Q: The target is a bacterial DUF6883 domain-containing protein, and the binder is a nanobody. Residues are numbered straight along each chain.
Target sequence: MNRLPNAYLAVVDESKVNAYLLSESHPAGRAKAAFFRRHGFRVAAWEVLRDALIVHGRTADVVSTIETPFGTKYILEGTLAAPDGRSPRLRTVWFVTTGETSLRLVTAYPAVGGEK
Starting nanobody: QVQLQESGGGLVQAGGSLRLSCAASGYSISDYPMGWYRQAPGKEREFVAAISRRVNTNYADSVKGRFTISRDNAKNTVYLQMNSLKPEDTAVYYCAALTLQYGEKLYWGQGTQVTVSS

The predicted pose of the binder on its target:
């Protein structure tokens, strides 16, 4: 198993969930919101998606590691435990800035036909 | 929208110094890693320096010891102090900001010309 380094430091901010991943109005997030809402995730209980994404970050396989001048990008793939009782496959992208240990969620999308 | 505006370029003799500035608007730079890239005619844009939110720095080997990146969050500005300039430093210098809030997005300024004469 190839796991996300320092996964216990992963944090997902409310604004990442409510202003992006569950936002029906955000241009880059609208398709993602449709996916998550179809699986039962809702703004009123945004913490459910936050917690599912953190579990994904701790348990999914690292399928790509990309070094950049600003830091390291990790792409993970694994199942997401969803409120509708299903476990769709999800990719999450995490970033660690050079010289820091903070793990920031960048985005999340379905593994099949998903976008970055 | 993040907008980046470079200034401070110009003509300088080899061995001289210049200080580039990059003023940001649209967001506070305190939230972003910031960087400088450069592009000489006929060459690909190359990394020069980066600075994190917490002031951790990274430099290309070709500029280590000569260039210093810094940030002034109160002025929403990033600087590149360039010392001991060489003709091979001649390029258009671009400020860059990496945002992560809504996916990964790299923003660029318009560039400022630095010309180092021998």
């Amino acid at each position: 198993m190839n796991r996300l380094p320092n996964a216990y430091l992963a944090v997902v901010d409310e604004s990442k969930v409510n202003a992006y991943l569950l936002s029906e109005s955000h241009p880059a997030g609208r398709a993602k919101a449709a996916f998550f809402r179809r699986h039962g995730f809702r703004v009123a209980a945004w913490e459910v998606l936050r917690d599912a994404l953190i579990v994904h970050g701790r348990t999914a396989d690292v399928v790509s590691t990309i070094e950049t001048p600003f830091g390291t990008k990790y792409i993970l793939e694994g199942t997401l435990a969803a409120p509708d009782g299903r476990s769709p496959r999800l990719r999450t992208v995490w970033f660690v800035t050079t010289g820091e240990t903070s793990l920031r969620l960048v985005t999340a999308y379905p593994a099949v036909g998903g976008e970055k | 929208q993040v907008q980046l505006q470079e200034s401070g370029g110009g003509l300088v003799q080899a061995g001289g110094s210049l200080r580039l500035s990059c003023a940001a608007s649209g967001y506070s730079i305190s939230d972003y890693p910031m960087g400088w890239y450069r592009q000489a005619p006929g060459k690909e844009r190359e990394f020069v320096a980066a600075i994190s939110r917490r002031v951790n720095t990274n430099y290309a080997d070709s500029v280590k010891g000569r260039f210093t990146i810094s940030r002034d969050n109160a002025k929403n500005t990033v600087y590149l102090q360039m010392n001991s300039l060489k003709p091979e430093d001649t390029a258009v210098y671009y400020c860059a900001a990496l945002t992560l809030q809504y996916g990964e997005k790299l923003y660029w300024g318009q560039g400022t010309q630095v010309t180092v004469s021998s």
Nobody has measured binding here; every structure and every outcome we discuss is computed by a structure prediction model. Take the starting design as the baseline. If p.Thr99Arg/p.Tyr102Phe were made, both in CDR3, would you call the result a stronger or weaker binder?

A: Neither; it is predicted to be comparable, so the baseline keeps Thr99 and Tyr102. Binder residue 99 has no steady contact with the target as Thr or as Arg. Tyr102 lies against the target's Ala19, Tyr20 and His26, and Phe102 covers the same three. The mutation at 102 removes only a hydroxyl, so my inference is that the aromatic ring does most of the work there.

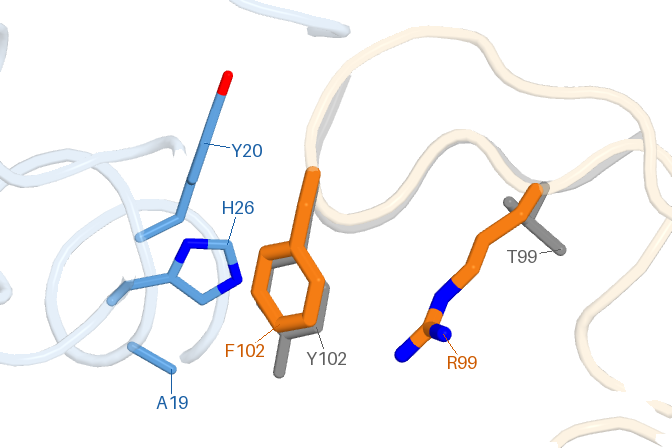
Close-up of p.Thr99Arg/p.Tyr102Phe near target residues Ala19, Tyr20 and His26, with the old side chains gray, the new ones orange and the target's residues blue. Only one of the repeated predictions is pictured each time, with dashes for its possible hydrogen bonds; the discussion ignores those that don't recur across predictions.

Q: Next, CDR2. Is p.Asn56Gly something I'd regret ordering, binding-wise?

A: No, the prediction is improved binding, and Gly56 joins the baseline. Asn56 rests against the target's Gly99, whereas Gly56 only skims Thr98 and Gly99. Nearby, the binder's Arg53 gains a hydrogen bond from its backbone to the target's Glu100, while Arg54 loses its packing against that same Glu100. The picture is mixed, but the new hydrogen bond may help make up for the lost side chain.

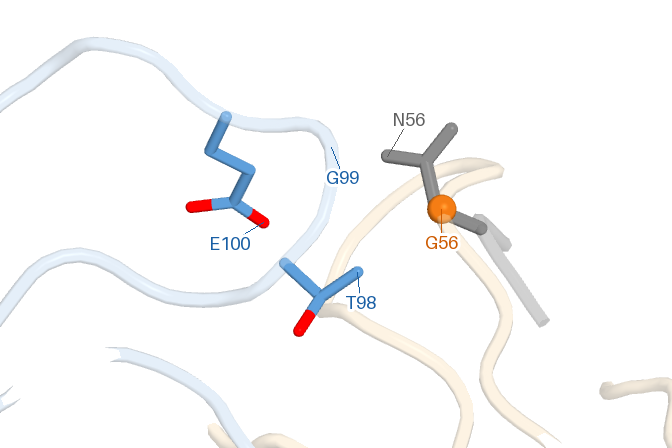
Close-up of p.Asn56Gly beside target residues Thr98, Gly99 and Glu100.

Q: With Gly56 in place, is binding better after p.Gly103Ser, in CDR3, or not?

A: Not. It's predicted to be far worse, and Gly103 stays. In the baseline, Gly103 lightly touches the target's Tyr20 and Val106. With Ser103 the model settles on no dependable placement, so there are no new contacts to read. Serine is small, which suggests that this spot has little room for any side chain at all.

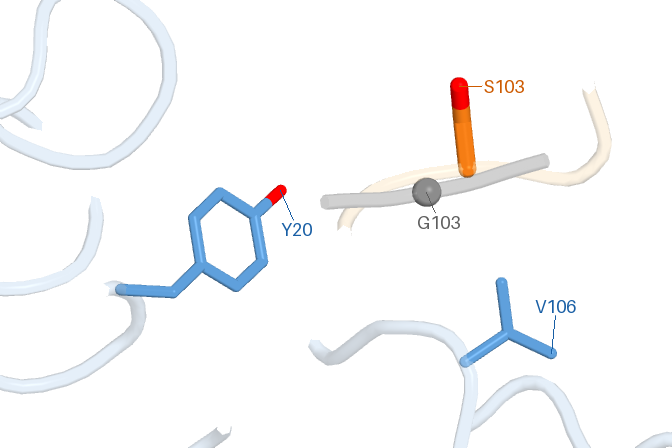
Close-up of p.Gly103Ser beside target residues Tyr20 and Val106.

Q: Imagine a version of this binder that differs from the baseline only by p.Gly35Trp, in CDR1. How would its affinity for the target compare?

A: Much lower predicted affinity than the baseline, which keeps Gly35. That glycine just grazes the target's Phe70. Tryptophan could in principle stack on a phenylalanine, yet the model finds no trustworthy position for the variant. The likeliest reason is size: a very large side chain replaces none.

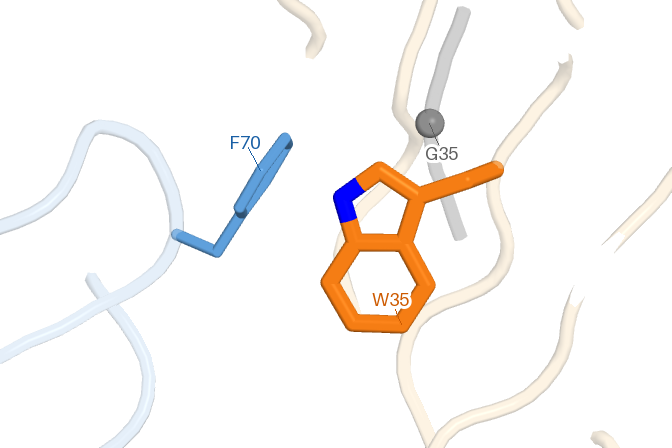
Close-up of p.Gly35Trp beside target residue Phe70.

Q: Should I expect p.Asp31Glu/p.Thr57Pro, one mutation in CDR1 and one in CDR2, to leave binding to the target intact, or change it?

A: Change it, for the worse, and by a wide margin in the prediction. The baseline is unchanged. Asp31 comes lightly near the target's Arg104, and Thr57 lightly near its Thr98; in the variant neither new residue is placed with any certainty. Asp31Glu keeps the negative charge, while proline stiffens the backbone, which makes Pro57 a reasonable suspect. Still, the two were made together, so the blame can't be assigned.

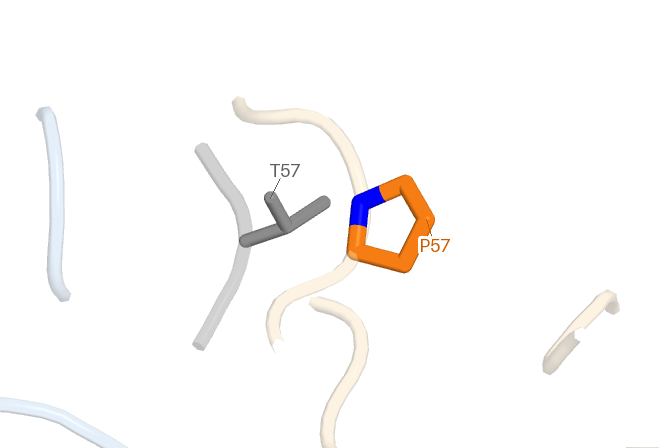
Close-up of p.Thr57Pro, with no target residue close enough to be drawn.

Q: If p.Arg54Asn were made in CDR2, would you call the result a stronger or weaker binder?

A: Neither; the model rates it about level with the baseline, which retains Arg54. In this baseline Arg54 makes only slight contact with the target's Glu100, and Asn54 does the same. An arginine beside a glutamate looks like a favorable pairing of charges, but with so light a contact, that charge probably contributes little here.

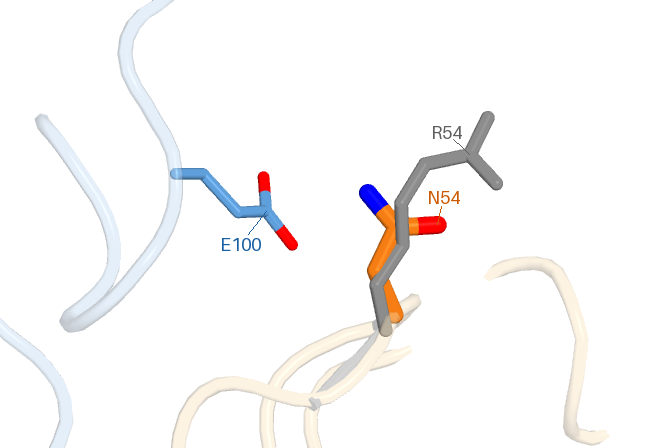
Close-up of p.Arg54Asn beside target residue Glu100.

Q: Is p.Leu100Trp, in CDR3, something I'd regret ordering, binding-wise?

A: Probably; predicted binding gets much worse, so Leu100 stays. Its side chain lies against the target's Phe95, and its backbone hydrogen-bonds to Lys16. For Trp100 the model offers no reliable pose, so neither contact can be confirmed. Both side chains are largely nonpolar, which points to tryptophan's extra bulk as the likely problem.

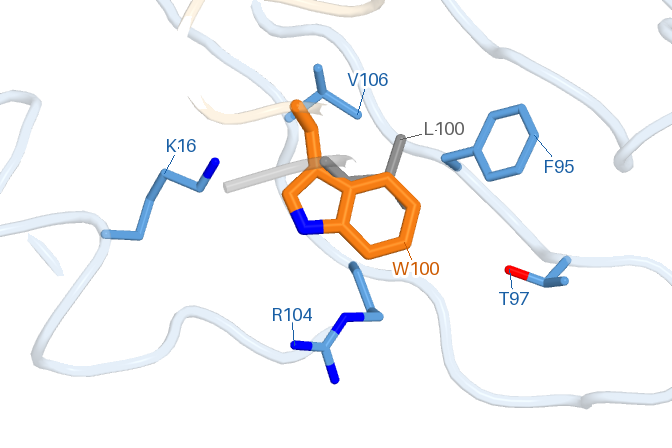
Close-up of p.Leu100Trp near target residues Lys16, Phe95, Thr97, Arg104 and Val106.

Q: Now a pair: p.Pro33Leu/p.Gly56Asn, in CDR1 and CDR2. The second puts the original asparagine back. Is binding better after both, or not?

A: Better, yes, by prediction, and the baseline now carries Leu33 and Asn56. Leu33 covers the target's Phe70 and Thr97, just as Pro33 did. Asn56 forms a hydrogen bond to Glu100. Around them, Arg54 packs against Glu100, Asn58 against Thr98 and Leu100 against Val106. In exchange, Arg53 gives up its backbone hydrogen bond and its salt bridge to Glu100, and Leu98 moves off Phe95. Leucine is a natural nonpolar partner for Phe70, but this round doesn't separate its effect from that of Asn56.

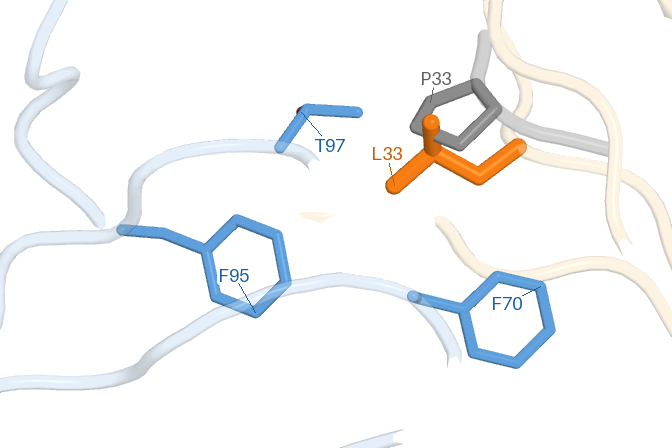
Close-up of p.Pro33Leu near target residues Phe70, Phe95 and Thr97.

Q: Imagine a version that differs from this new baseline only by p.Gly35Asp. How would its affinity for the target compare?

A: Far lower than the baseline's, according to the model, so Gly35 remains. The glycine still just brushes the target's Phe70, and Asp35 has no dependable placement. Aspartate brings both bulk and a negative charge next to a nonpolar ring, and either could hurt. This mutation alone can't tell them apart.

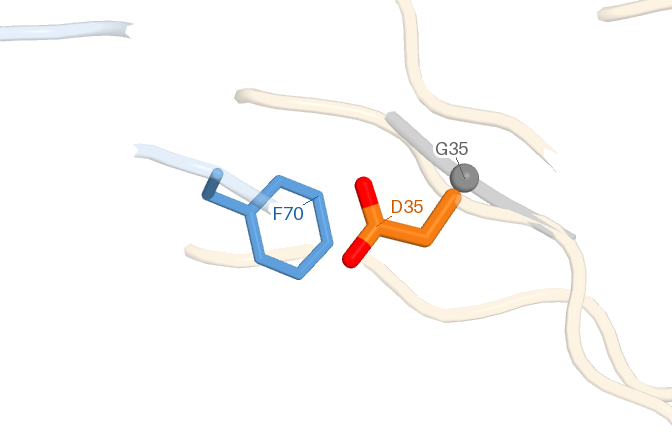
Close-up of p.Gly35Asp beside target residue Phe70, with the variant laid onto the earlier design's pose.

Q: Should I expect p.Tyr102Leu, in CDR3, to leave binding to the target intact, or change it?

A: Change it, for the worse: the predicted drop is large, and Tyr102 stays in the baseline. Leu102 still packs against the target's Tyr20 and His26 but loses Ala19. Elsewhere, the binder's Tyr37 picks up a contact with Pro69, which evidently doesn't compensate. Phenylalanine at 102, tried alongside Arg99, kept all the tyrosine's contacts and held level. Together the two rounds suggest that this site needs an aromatic ring, not just a greasy side chain.

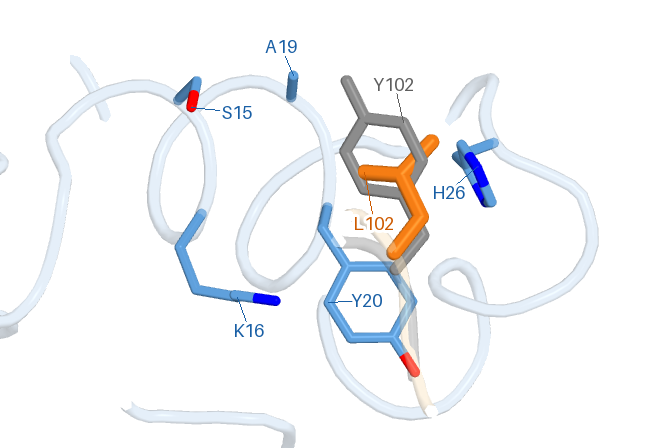
Close-up of p.Tyr102Leu near target residues Ser15, Lys16, Ala19, Tyr20 and His26.

Q: If p.Ser52Gln were made in CDR2, would you call the result a stronger or weaker binder?

A: Weaker, and much weaker by prediction; Ser52 is kept. Serine hydrogen-bonds to the target's Glu100. Gln52 instead packs against Thr97, and its side chain hydrogen-bonds to the backbone of Thr98. Leu98 also gains Phe95 and Glu104 packs against Lys73, but Arg54 lets go of Glu100. With contacts gained as well as lost, the list doesn't explain so large a drop. The longer side chain may be pushing the loop away from Glu100.

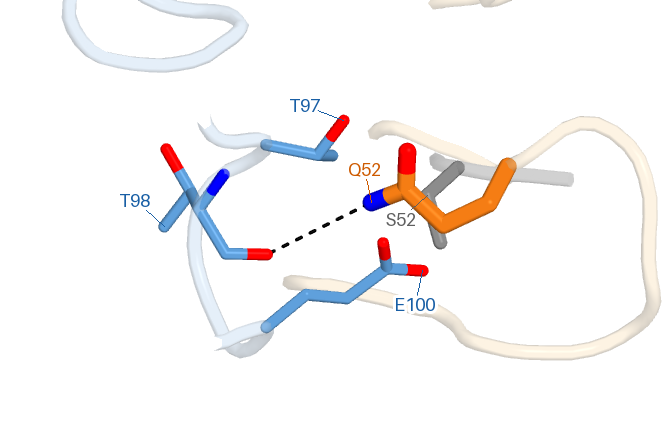
Close-up of p.Ser52Gln near target residues Thr97, Thr98 and Glu100.

Q: Is p.Gln101Arg, in CDR3, something I'd regret ordering, binding-wise?

A: No, it is predicted to improve binding, and Arg101 enters the baseline beside Leu33 and Asn56. The contacts don't say why. Gln101 hydrogen-bonds to the target's Lys16 through its backbone, and Arg101 makes the same bond, again through its backbone. No new partner for the arginine side chain shows up, so the gain is best left unexplained.

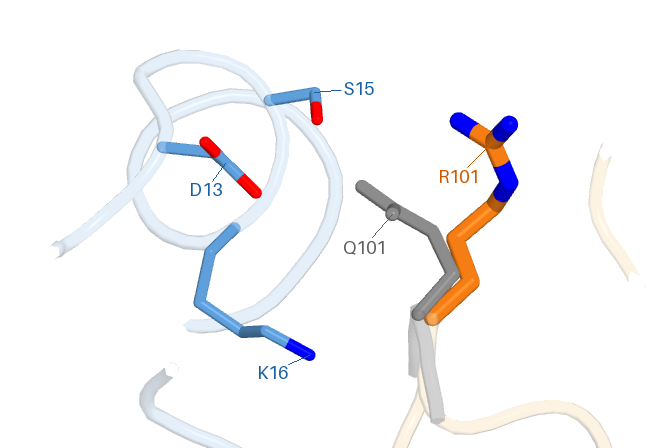
Close-up of p.Gln101Arg near target residues Asp13, Ser15 and Lys16.

Q: Against that baseline, is binding better after p.Gly103Trp, in CDR3, or not?

A: Not. It's far worse in the prediction, and Gly103 is retained. The glycine touches the target's Tyr20, Val106 and Thr107 only lightly, and the model can't place Trp103 with confidence. Since serine failed here too, the simplest reading is again a lack of space.

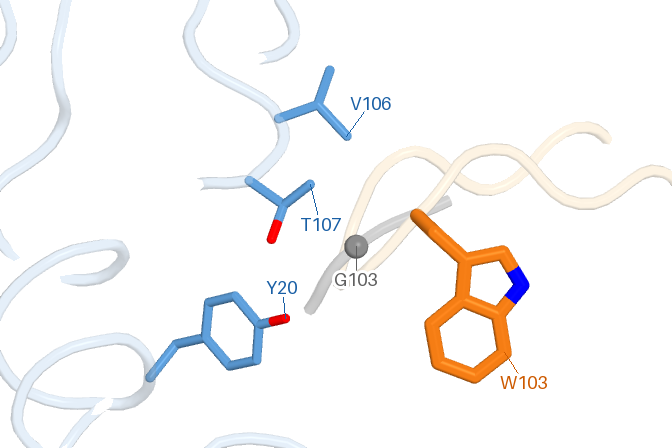
Close-up of p.Gly103Trp beside target residues Tyr20, Val106 and Thr107.

Q: Imagine a version that differs from the baseline only by p.Gly35Val, in CDR1. How would its affinity for the target compare?

A: Much lower, the model predicts, and Gly35 stays. It meets the target's Phe70 only faintly, and Val35 gets no settled position. Valine is uncharged, nonpolar and modest in size, so the charge on aspartate can't be the whole story at 35. Having any side chain there seems to be the common fault.

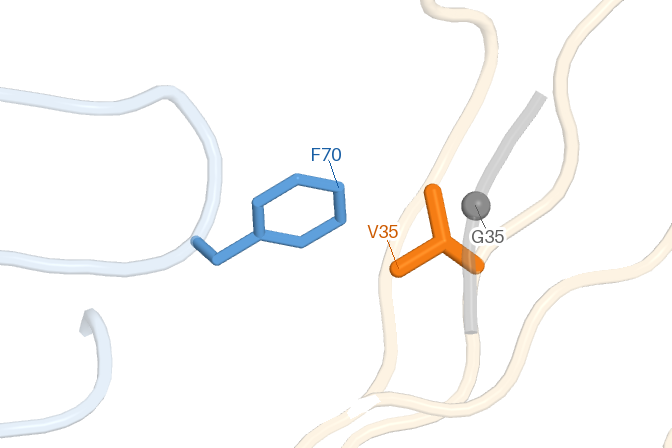
Close-up of p.Gly35Val beside target residue Phe70.

Q: Should I expect p.Leu106Ala, late in CDR3, to leave binding to the target intact, or change it?

A: Change it, for the worse, with a large predicted loss; Leu106 stays. It sits at the edge of the target's Phe70 with only slight contact, and Ala106 has no reliable pose. Alanine is nonpolar as well, so what goes missing is bulk, which this position may need more than its light contact implies.

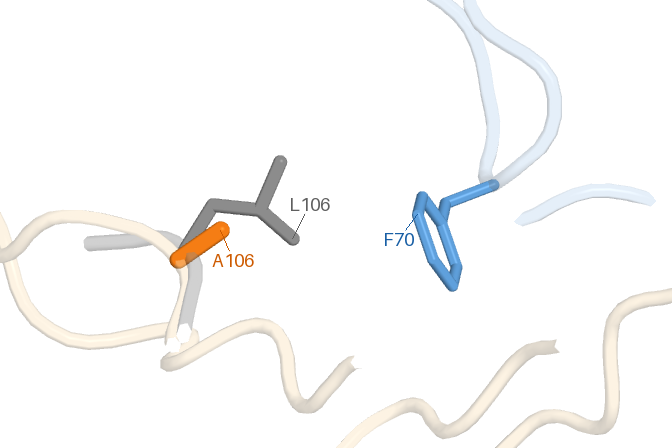
Close-up of p.Leu106Ala beside target residue Phe70, with the variant laid onto the earlier design's pose.

Q: And p.Met34Pro/p.Leu106Met, in CDR1 and CDR3: would you call the result a stronger or weaker binder?

A: Neither; predicted binding is comparable to before, and the baseline keeps Met34 and Leu106. Pro34 skims the target's Phe70 much as Met34 does. Met106 packs more firmly on Phe70 than Leu106, but Asn56 loses its hydrogen bond to Glu100. Methionine is nonpolar and about as large as leucine, which fits the idea that 106 needs bulk, though the paired mutation leaves that unproven.

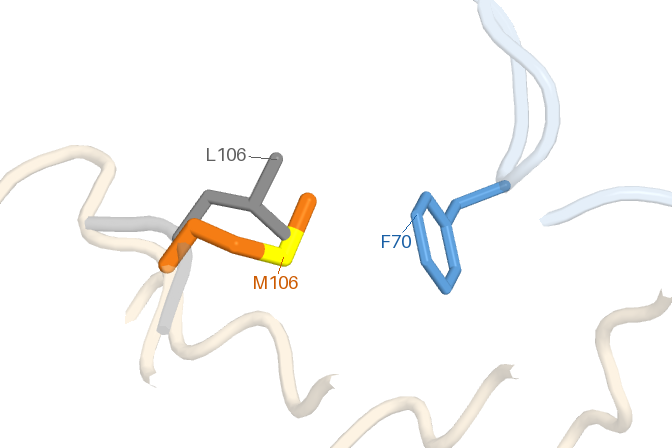
Close-up of p.Leu106Met beside target residue Phe70.

Q: Is p.Gly103Phe, in CDR3, something I'd regret ordering, binding-wise?

A: Probably; the model predicts much worse binding, and the baseline holds. Gly103 has the same faint contacts with the target's Tyr20, Val106 and Thr107, and Phe103 finds no credible placement. An aromatic ring suits neighboring position 102 but not this one, where size again looks like the obstacle.

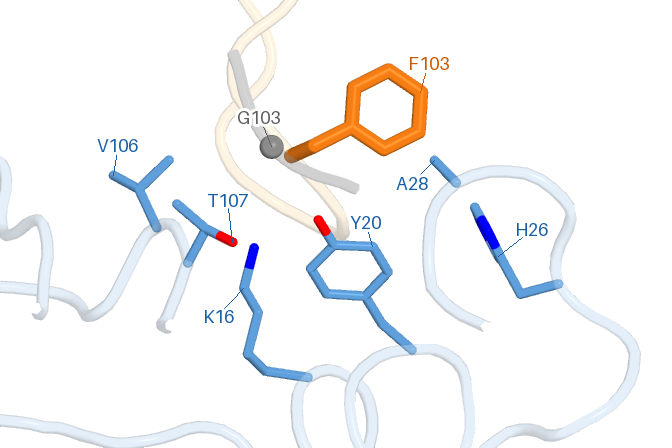
Close-up of p.Gly103Phe near target residues Lys16, Tyr20, His26, Ala28, Val106 and Thr107.

Q: Which design stands at the end, and how does it differ from the start?

A: The baseline after p.Gln101Arg is the overall best. It differs from the start only by p.Pro33Leu/p.Gln101Arg, because position 56 is back to asparagine. It is predicted to bind far better than the starting design, though the model is only moderately confident of the interface.
Final design: QVQLQESGGGLVQAGGSLRLSCAASGYSISDYLMGWYRQAPGKEREFVAAISRRVNTNYADSVKGRFTISRDNAKNTVYLQMNSLKPEDTAVYYCAALTLRYGEKLYWGQGTQVTVSS

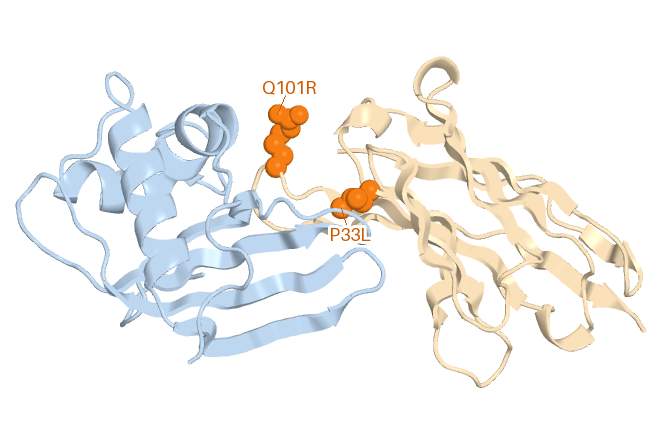
The whole final complex, with the target pale blue, the binder pale orange and the side chains that differ from the start shown as orange spheres.

Q: So what does this target want from a binder?

A: The predictions favor a nonpolar surface over the target's Phe70, with Phe95, Thr97 and Val106 close by. Leu33, Leu98 and Leu100 supply it, helped by Tyr37 and Ala50. Leu33 came in together with Asn56, so its own share is uncertain. Position 100 favors leucine over tryptophan. Position 106 favors leucine over alanine, and methionine looks tolerable.

Position 102 calls for an aromatic ring against Ala19, Tyr20 and His26; leucine is a poor substitute. Beside it, Glu104 forms a salt bridge with the target's Lys73, a sensible pairing of opposite charges that no round tested. Arg101 is favored over glutamine, for reasons the contacts don't show.

Around Glu100, small or polar CDR2 residues do well. Ser52 is preferred to glutamine, position 56 has worked as both glycine and asparagine in different backgrounds, and Arg54 could become asparagine at little predicted cost.

Above all, leave Gly35 and Gly103 alone. Every side chain tried at either one, small or large, is predicted to cost a great deal of binding. Changing Asp31 and Thr57 together also looks unwise, though which of the two does the harm is unknown.